A minibinder against an EthD family reductase

The surface this binder covers belongs to an EthD family reductase from Burkholderiaceae. It runs from a helical face, across a short loop, to neighboring strands, and it mixes nonpolar side chains with charged ones.

Target sequence: MYKLIAIYVRPEDPARFQNYLVETHLPLVARFPGLQAMHYSVAIHAGEDDKPFAVVECEFANEKALRDALSSPEGKIAAADVENYATAGVSILTYEPRTFPLTPTTGGRHEQRIGK

Starting binder sequence: SEVQRKLDKTQAQFGASQRAHVAQLAQAERELGGDEMKMAKDAVNIVFDFADIYYEQRIARLKRELAAQ

Predicted structure:
Amino acid sequence: MYKLIAIYVRPEDPARFQNYLVETHLPLVARFPGLQAMHYSVAIHAGEDDKPFAVVECEFANEKALRDALSSPEGKIAAADVENYATAGVSILTYEPRTFPLTPTTGGRHEQRIGK
Amino acid sequence: SEVQRKLDKTQAQFGASQRAHVAQLAQAERELGGDEMKMAKDAVNIVFDFADIYYEQRIARLKRELAAQ
């Protein structure tokens, strides 16, 4: 699994940003080849006033799938569209998530499970 | 003008991005080798290829706006 996160600075017109993002930009991103999941928020809460305004999260199978999506015609169209609404700036980061093992609940906490 | 100030700021940000790109590729070459170095450079290039598109499009729009004034 490989992720891309877009982090947006507060724009000059927040309402316009939100409407454009949802109605125009995210539909372009949804066309990306190999996109497996996409989540976003425009309701960011933090302990400081200097915080991101919005985030968009995209998930791909691996780094190559992300690279292929961004270099595709769909990816180039979406990248060029960002300046239409992100007037104060955007940062992106990419990473391969590492999974931290969680304690299985099926082994000891489920009523239908034997003695664990 | 307002548009000229935005253009100057955006061009400075693009220059800083281009320097960061070079610096991060050089860091990968210093710290890593073989397949690990290649993977790190590919990941860095993904981020900065996006940044190039964003800055190039924003600069082009701001230049068109200046020409229309």
């Amino acid at each position: 699994m490989y992720k891309l996160i877009a982090i947006y600075v507060r724009p000059e017109d927040p309402a316009r940003f939100q409407n454009y993002l949802v109605e125009t930009h995210l539909p372009l991103v949804a066309r990306f080849p190999g996109l497996q999941a996409m989540h976003y928020s425009v309701a960011i809460h933090a302990g400081e006033d200097d915080k991101p305004f919005a985030v968009v999260e995209c998930e791909f199978a691996n780094e190559k799938a992300l690279r292929d999506a961004l270099s595709s015609p769909e990816g180039k169209i979406a990248a060029a569209d960002v300046e239409n609404y992100a007037t104060a700036g955007v940062s992106i980061l990419t990473y391969e998530p590492r999974t931290f093992p969680l304690t299985p609940t099926t082994g000891g906490r489920h009523e239908q499970r034997i003695g664990k | 003008s307002e548009v000229q100030r935005k253009l100057d700021k955006t061009q400075a940000q693009f220059g800083a991005s281009q320097r960061a790109h070079v610096a991060q590729l050089a860091q990968a070459e210093r710290e890593l080798g073989g397949d690990e170095m290649k993977m790190a450079k590919d990941a860095v290039n993904i981020v900065f290829d996006f940044a190039d598109i964003y800055y190039e499009q924003r600069i082009a729009r701001l230049k068109r706006e200046l020409a229309a004034q």

The binder meets the target mainly through its second helix, where all the replacements fall. Each trial is made on the best design so far and compared with it. Every structure and every effect on binding described here comes from calculation, with no experiment behind it.

Trial 1. We begin with R58->K. The binder's arginine rests against target E83 and T87 and hydrogen-bonds to the backbone of T87, in the loop. The variant comes out behind in the prediction, and we keep R58. The model cannot place this variant reliably, but since lysine preserves the charge, arginine's reach or its broad hydrogen-bonding tip probably matters.

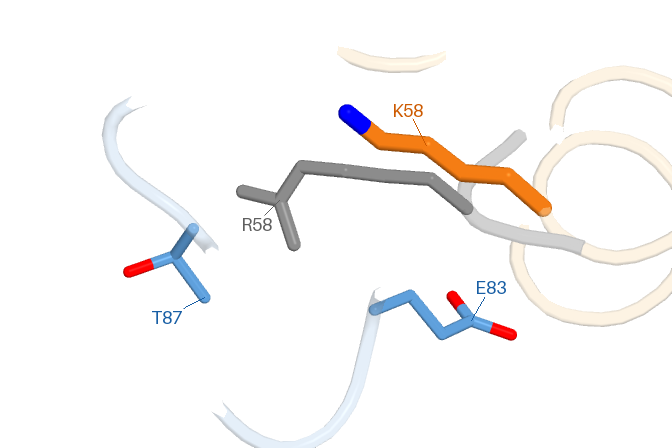
R58->K beside target E83 and T87, with the old side chain in gray, the new one in orange and target residues in blue. Dashes in these pictures mark polar contacts in a single prediction; the description keeps to bonds found in a majority of the models.

Trial 2. Next come I53->M and Q57->M together. Binder I53 lies against target A79 and A80, and binder Q57 against target A80 and E83. This pair is predicted to bind more weakly and is set aside. Its contacts are uncertain. Flexible methionines may settle poorly on these small alanines, though we cannot tell which replacement is responsible.

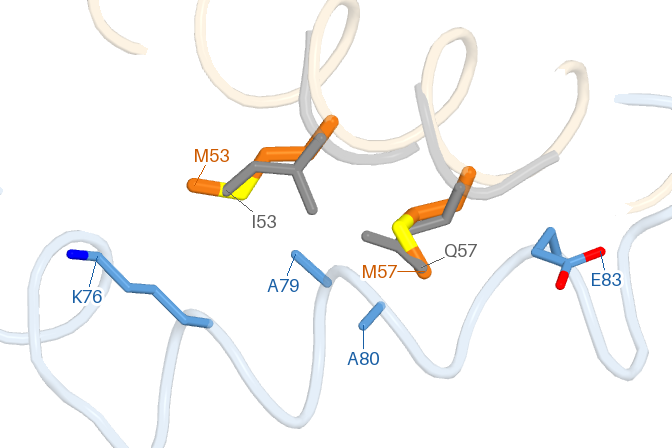
I53->M and Q57->M with target K76, A79, A80 and E83.

Trial 3. Moving toward the start of the helix, we try M39->N and I46->R. Binder M39 only grazes target E63, while binder I46 leans on target R67. By the model, the result is far less likely to bind, so neither stays. No dependable structure emerges. One plausible cause is repulsion between the new arginine and target R67, although the asparagine may contribute.

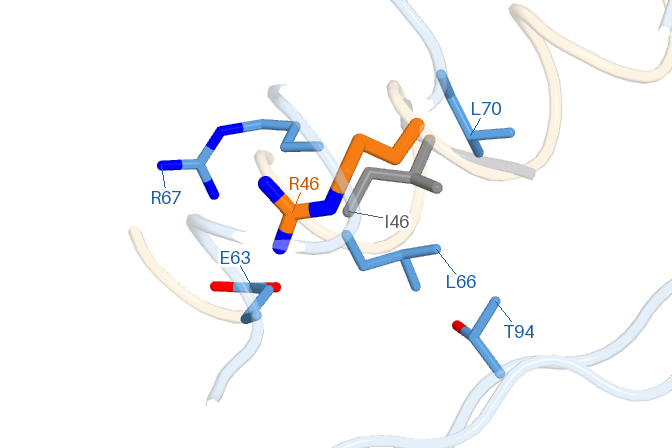
I46->R, laid onto the earlier design's pose, with target E63, L66, R67, L70 and T94.

Trial 4. Now two charged residues become nonpolar, with D42->L and R58->M. The aspartate just brushes target R67, and the arginine contacts target E83 and T87. The prediction puts this variant behind, and we drop it. Its placement is unclear, but methionine cannot donate arginine's hydrogen bond to the loop, which may explain part of the loss.

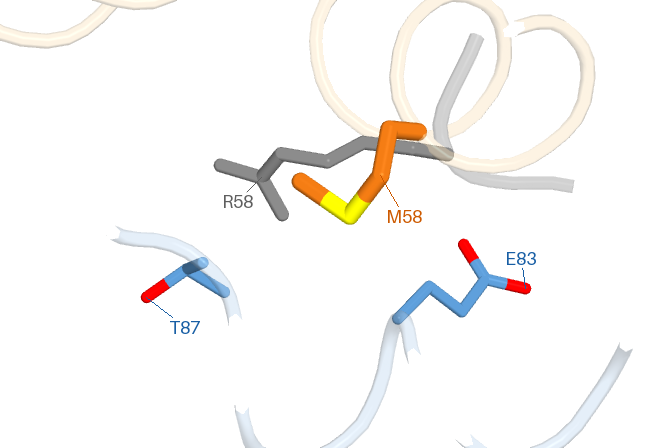
R58->M next to target E83 and T87.

Trial 5. Here we take F50->N with Y54->F. Binder F50 sits on target A79, V82, V90 and I92. Binder Y54 touches target V82, E83, G89 and V90 and hydrogen-bonds to the backbone of A86. Predicted binding is much weaker, and both original residues remain. With no trustworthy structure, we can only infer why: asparagine puts a polar group on a nonpolar patch, and phenylalanine lacks tyrosine's hydrogen-bonding hydroxyl. Either could be costly.

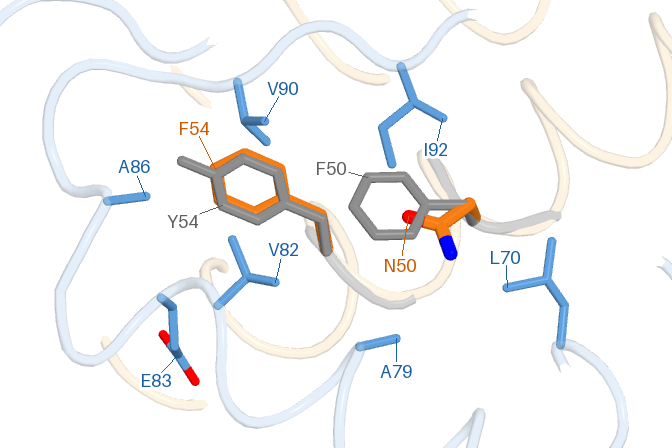
F50->N and Y54->F among target L70, A79, V82, E83, A86, V90 and I92.

Trial 6. Consider Q57->H and R61->K. The glutamine touches target A80 and E83, while the arginine lies along target E83, forms a salt bridge with it and hydrogen-bonds to N84. The variant comes out about level in the prediction, so the best design so far is unchanged. Binder H57 still touches target A80, but binder K61 hardly reaches target E83 and N84. A nearby positive charge may be enough, or the two replacements may offset each other.

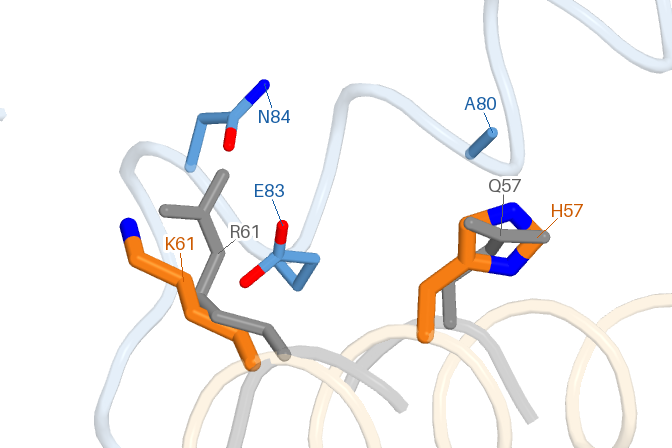
Q57->H and R61->K facing target A80, E83 and N84.

Trial 7. With F50->V and I53->W, one side chain shrinks and another grows. The phenylalanine covers the target patch around V82 and I92, and the isoleucine covers target A79 and A80. This combination is less likely to bind, by the model, and is not kept. The new contacts cannot be read with confidence. Valine may leave a gap, or tryptophan may be too bulky against the target helix.

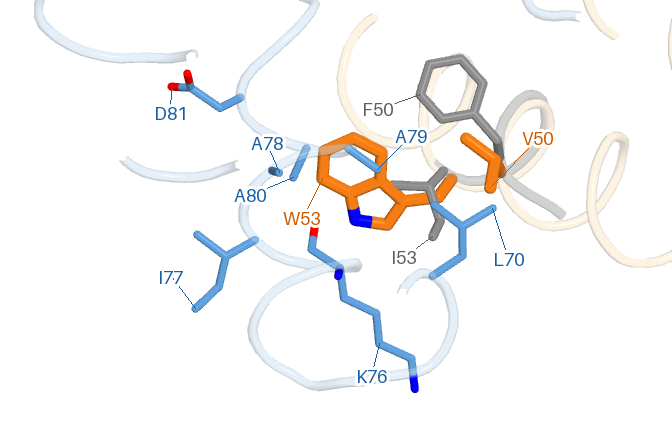
F50->V and I53->W, overlaid on the earlier design's pose, with target L70 and K76 through D81.

Trial 8. We return to the arginine that contacts target E83 and T87, this time with R58->Y alone. The model predicts weaker binding, so R58 stays. It offers no firm arrangement for the variant. Tyrosine can donate a hydrogen bond, but its rigid, uncharged ring probably cannot reproduce arginine's fit against the loop.

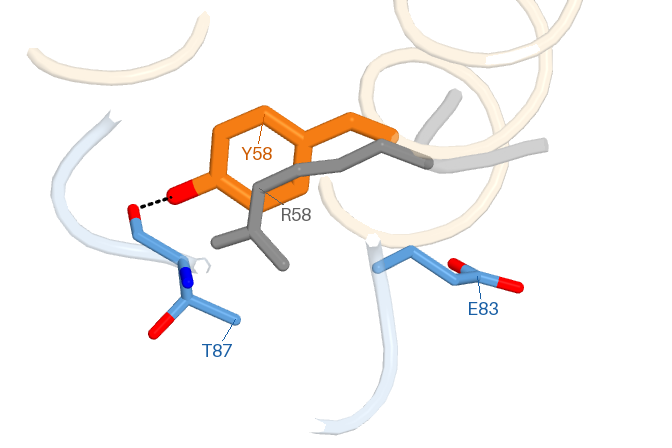
R58->Y alongside target E83 and T87.

Trial 9. R61->M replaces the binder residue that pairs with target E83 and hydrogen-bonds to target N84. The variant falls far behind in the prediction and is discarded. Its position on the target is unresolved, but methionine can make no salt bridge. Since lysine is tolerated in trial 6, the likely requirement is a positive charge near target E83.

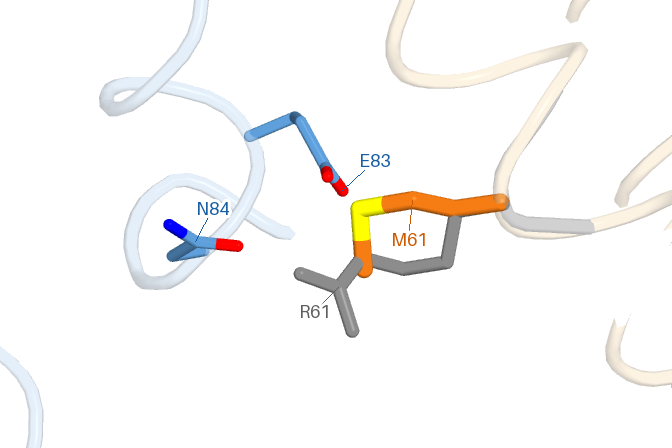
R61->M, placed on the earlier design's pose, with target E83 and N84.

Trial 10. Q57->N shortens by one carbon the binder side chain that touches target A80 and E83. This variant is predicted to bind more tightly and becomes the best design so far. The asparagine keeps the contact with E83 and gives up the one with A80. These contacts do not explain the gain.

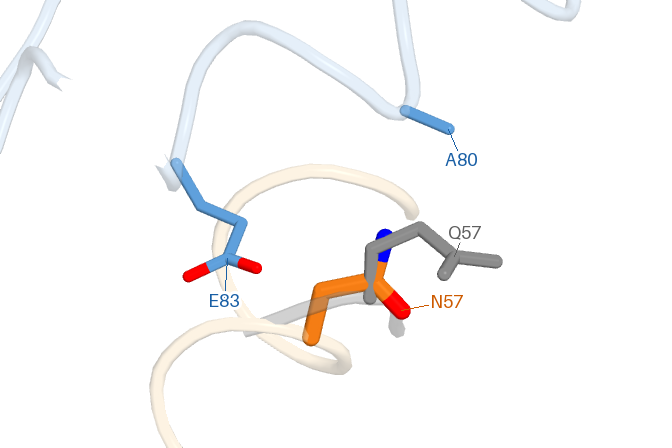
Q57->N beside target A80 and E83.

Trial 11. With N57 in place, we try A43->S and R58->K. The alanine is only just in reach of target Y2, E63 and T94, and the arginine rests on target T87 and bonds to its backbone. The pair comes out behind in the prediction, and neither is carried forward. Binder S43 hydrogen-bonds to target E63, and binder K58 keeps the backbone bond but no longer packs against T87. Elsewhere, binder D42 and I53 gain contacts with target R67 and A80, respectively. Given trial 1, lysine is the likelier cause, and we see that added contacts need not mean a better design.

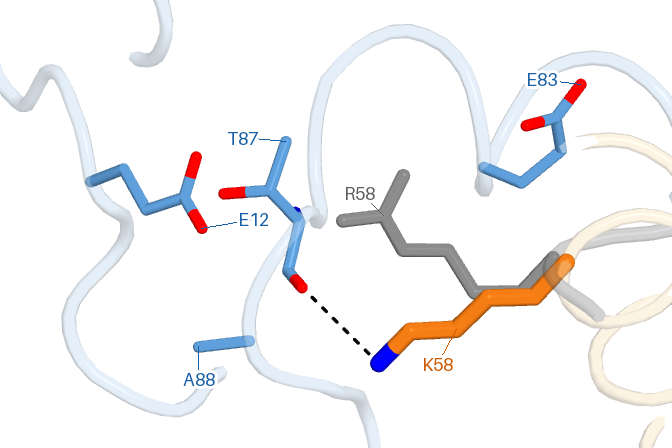
R58->K with target E12, E83, T87 and A88.

Trial 12. A43->L and I46->A shift bulk by one helical turn. Binder A43 skims target Y2, E63 and T94, and binder I46 lies on target R67. By the model, this variant is more likely to bind, and we carry both replacements forward. Binder L43 nestles among target Y2, E63, L66 and R67, while binder A46 meets target L70. Binder M39 and D42 now press against target E63 and R67, respectively, and binder F50 gains target L70 while losing V90. Leucine may fill spare room while alanine lets the helix sit closer, but their effects are not separated.

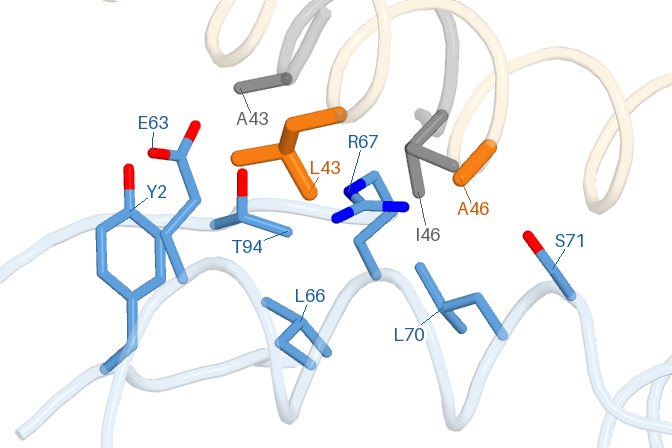
A43->L and I46->A with target Y2, E63, L66, R67, L70, S71 and T94.

Trial 13. Next we combine L43->Q and R61->P. The leucine contacts target Y2, E63, L66 and R67, and the arginine engages target E83 and N84. The variant is predicted to bind far more weakly, so we leave it. No clear binding arrangement results. Proline removes the charge and tends to break helices, while glutamine is a polar substitute for leucine, so both may hurt.

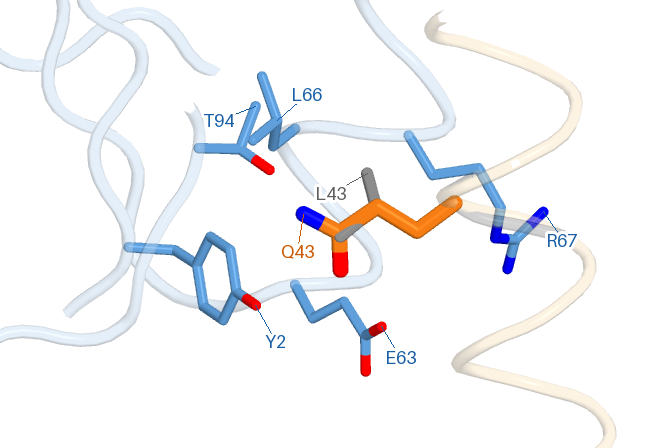
L43->Q, laid onto the earlier design's pose, with target Y2, E63, L66, R67 and T94.

Trial 14. L43->G and F50->G remove two side chains, the leucine by target Y2 and L66 and the phenylalanine on target L70, A78, A79, V82 and I92. The prediction places this variant far behind, and both residues are retained. The model settles on no credible complex. Glycines would strip away nonpolar packing and could also loosen the helix itself.

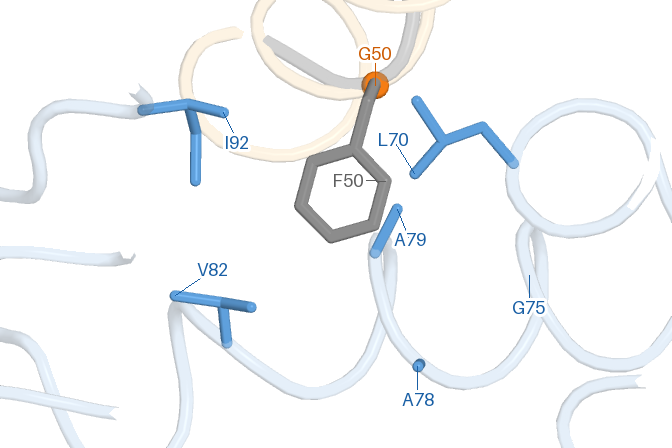
F50->G, overlaid on the earlier design's pose, with target L70, G75, A78, A79, V82 and I92.

Trial 15. Now we make A51->L and N57->L. Binder A51 has no consistent contact with the target, and binder N57 touches target E83. This pair comes out far ahead in the prediction and becomes the best design so far. Binder L51 reaches target I92, and binder L57 lies against target A80 and E83. Elsewhere, binder Q13 hydrogen-bonds to the backbone of target A88, binder M39 gains target K64, and binder I53 loses target K76. Broader nonpolar packing is a plausible reason, though this trial alone cannot divide the credit.

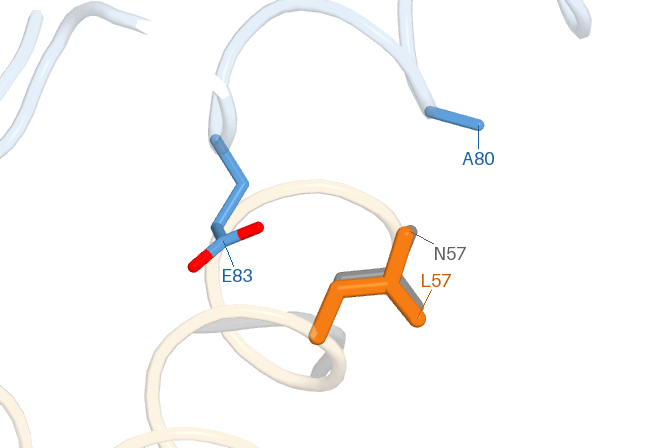
N57->L facing target A80 and E83.

Trial 16. L57->N restores asparagine where the binder's leucine touches target A80 and E83. Predicted binding is about the same, so L57 stays. The asparagine touches only E83, and binder R58 loses a salt bridge with target E12, apparently at little cost. Because the advantage survives without L57, the gain in trial 15 most likely comes from A51->L.

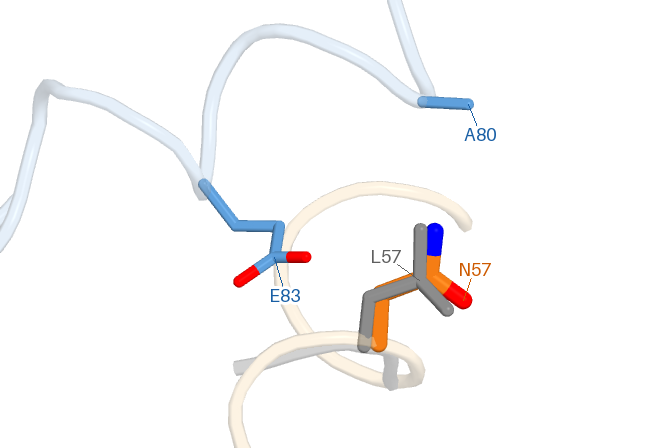
L57->N next to target A80 and E83.

The best design overall is that of trial 15, which carries A43->L, I46->A, A51->L and Q57->L relative to the start. It is predicted to bind far more tightly than the starting design, and its interface is modelled with confidence.

Final binder sequence: SEVQRKLDKTQAQFGASQRAHVAQLAQAERELGGDEMKMAKDLVNAVFDFLDIYYELRIARLKRELAAQ

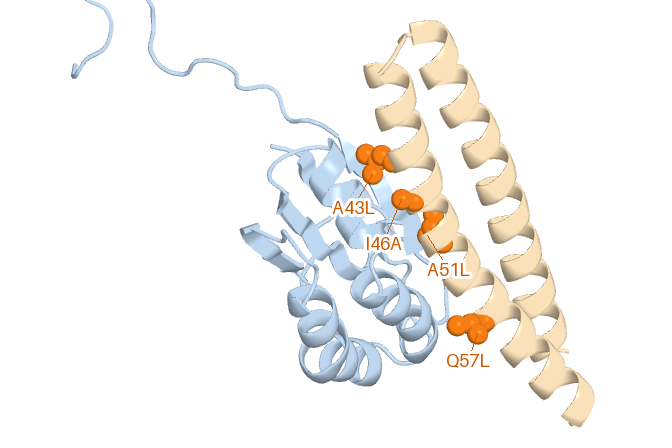
The whole final complex, with the target in pale blue, the binder in pale orange and side chains that differ from the start as orange spheres.

So what does this target want from a binder? The predictions favor a helix with a nonpolar center: binder F50 and L51 over target I92, with F50 also covering V82, binder I53 on target A79 and A80, and binder Y54 bonding to the target's loop backbone. Toward one end, they favor leucine at binder position 43 paired with alanine at 46, against the target helix carrying L66 and L70. Toward the other, they favor arginine at binder position 58 for target T87 and a positive charge at 61 for target E83. Binder position 57 is more forgiving, with asparagine and leucine faring alike.

The predictions argue against replacing binder R58 or removing the charge at position 61. On the less direct evidence of paired replacements, they also disfavor small or polar residues at binder position 50, polar ones at 43, a positive charge facing target R67, and glycine or proline within the binding helix.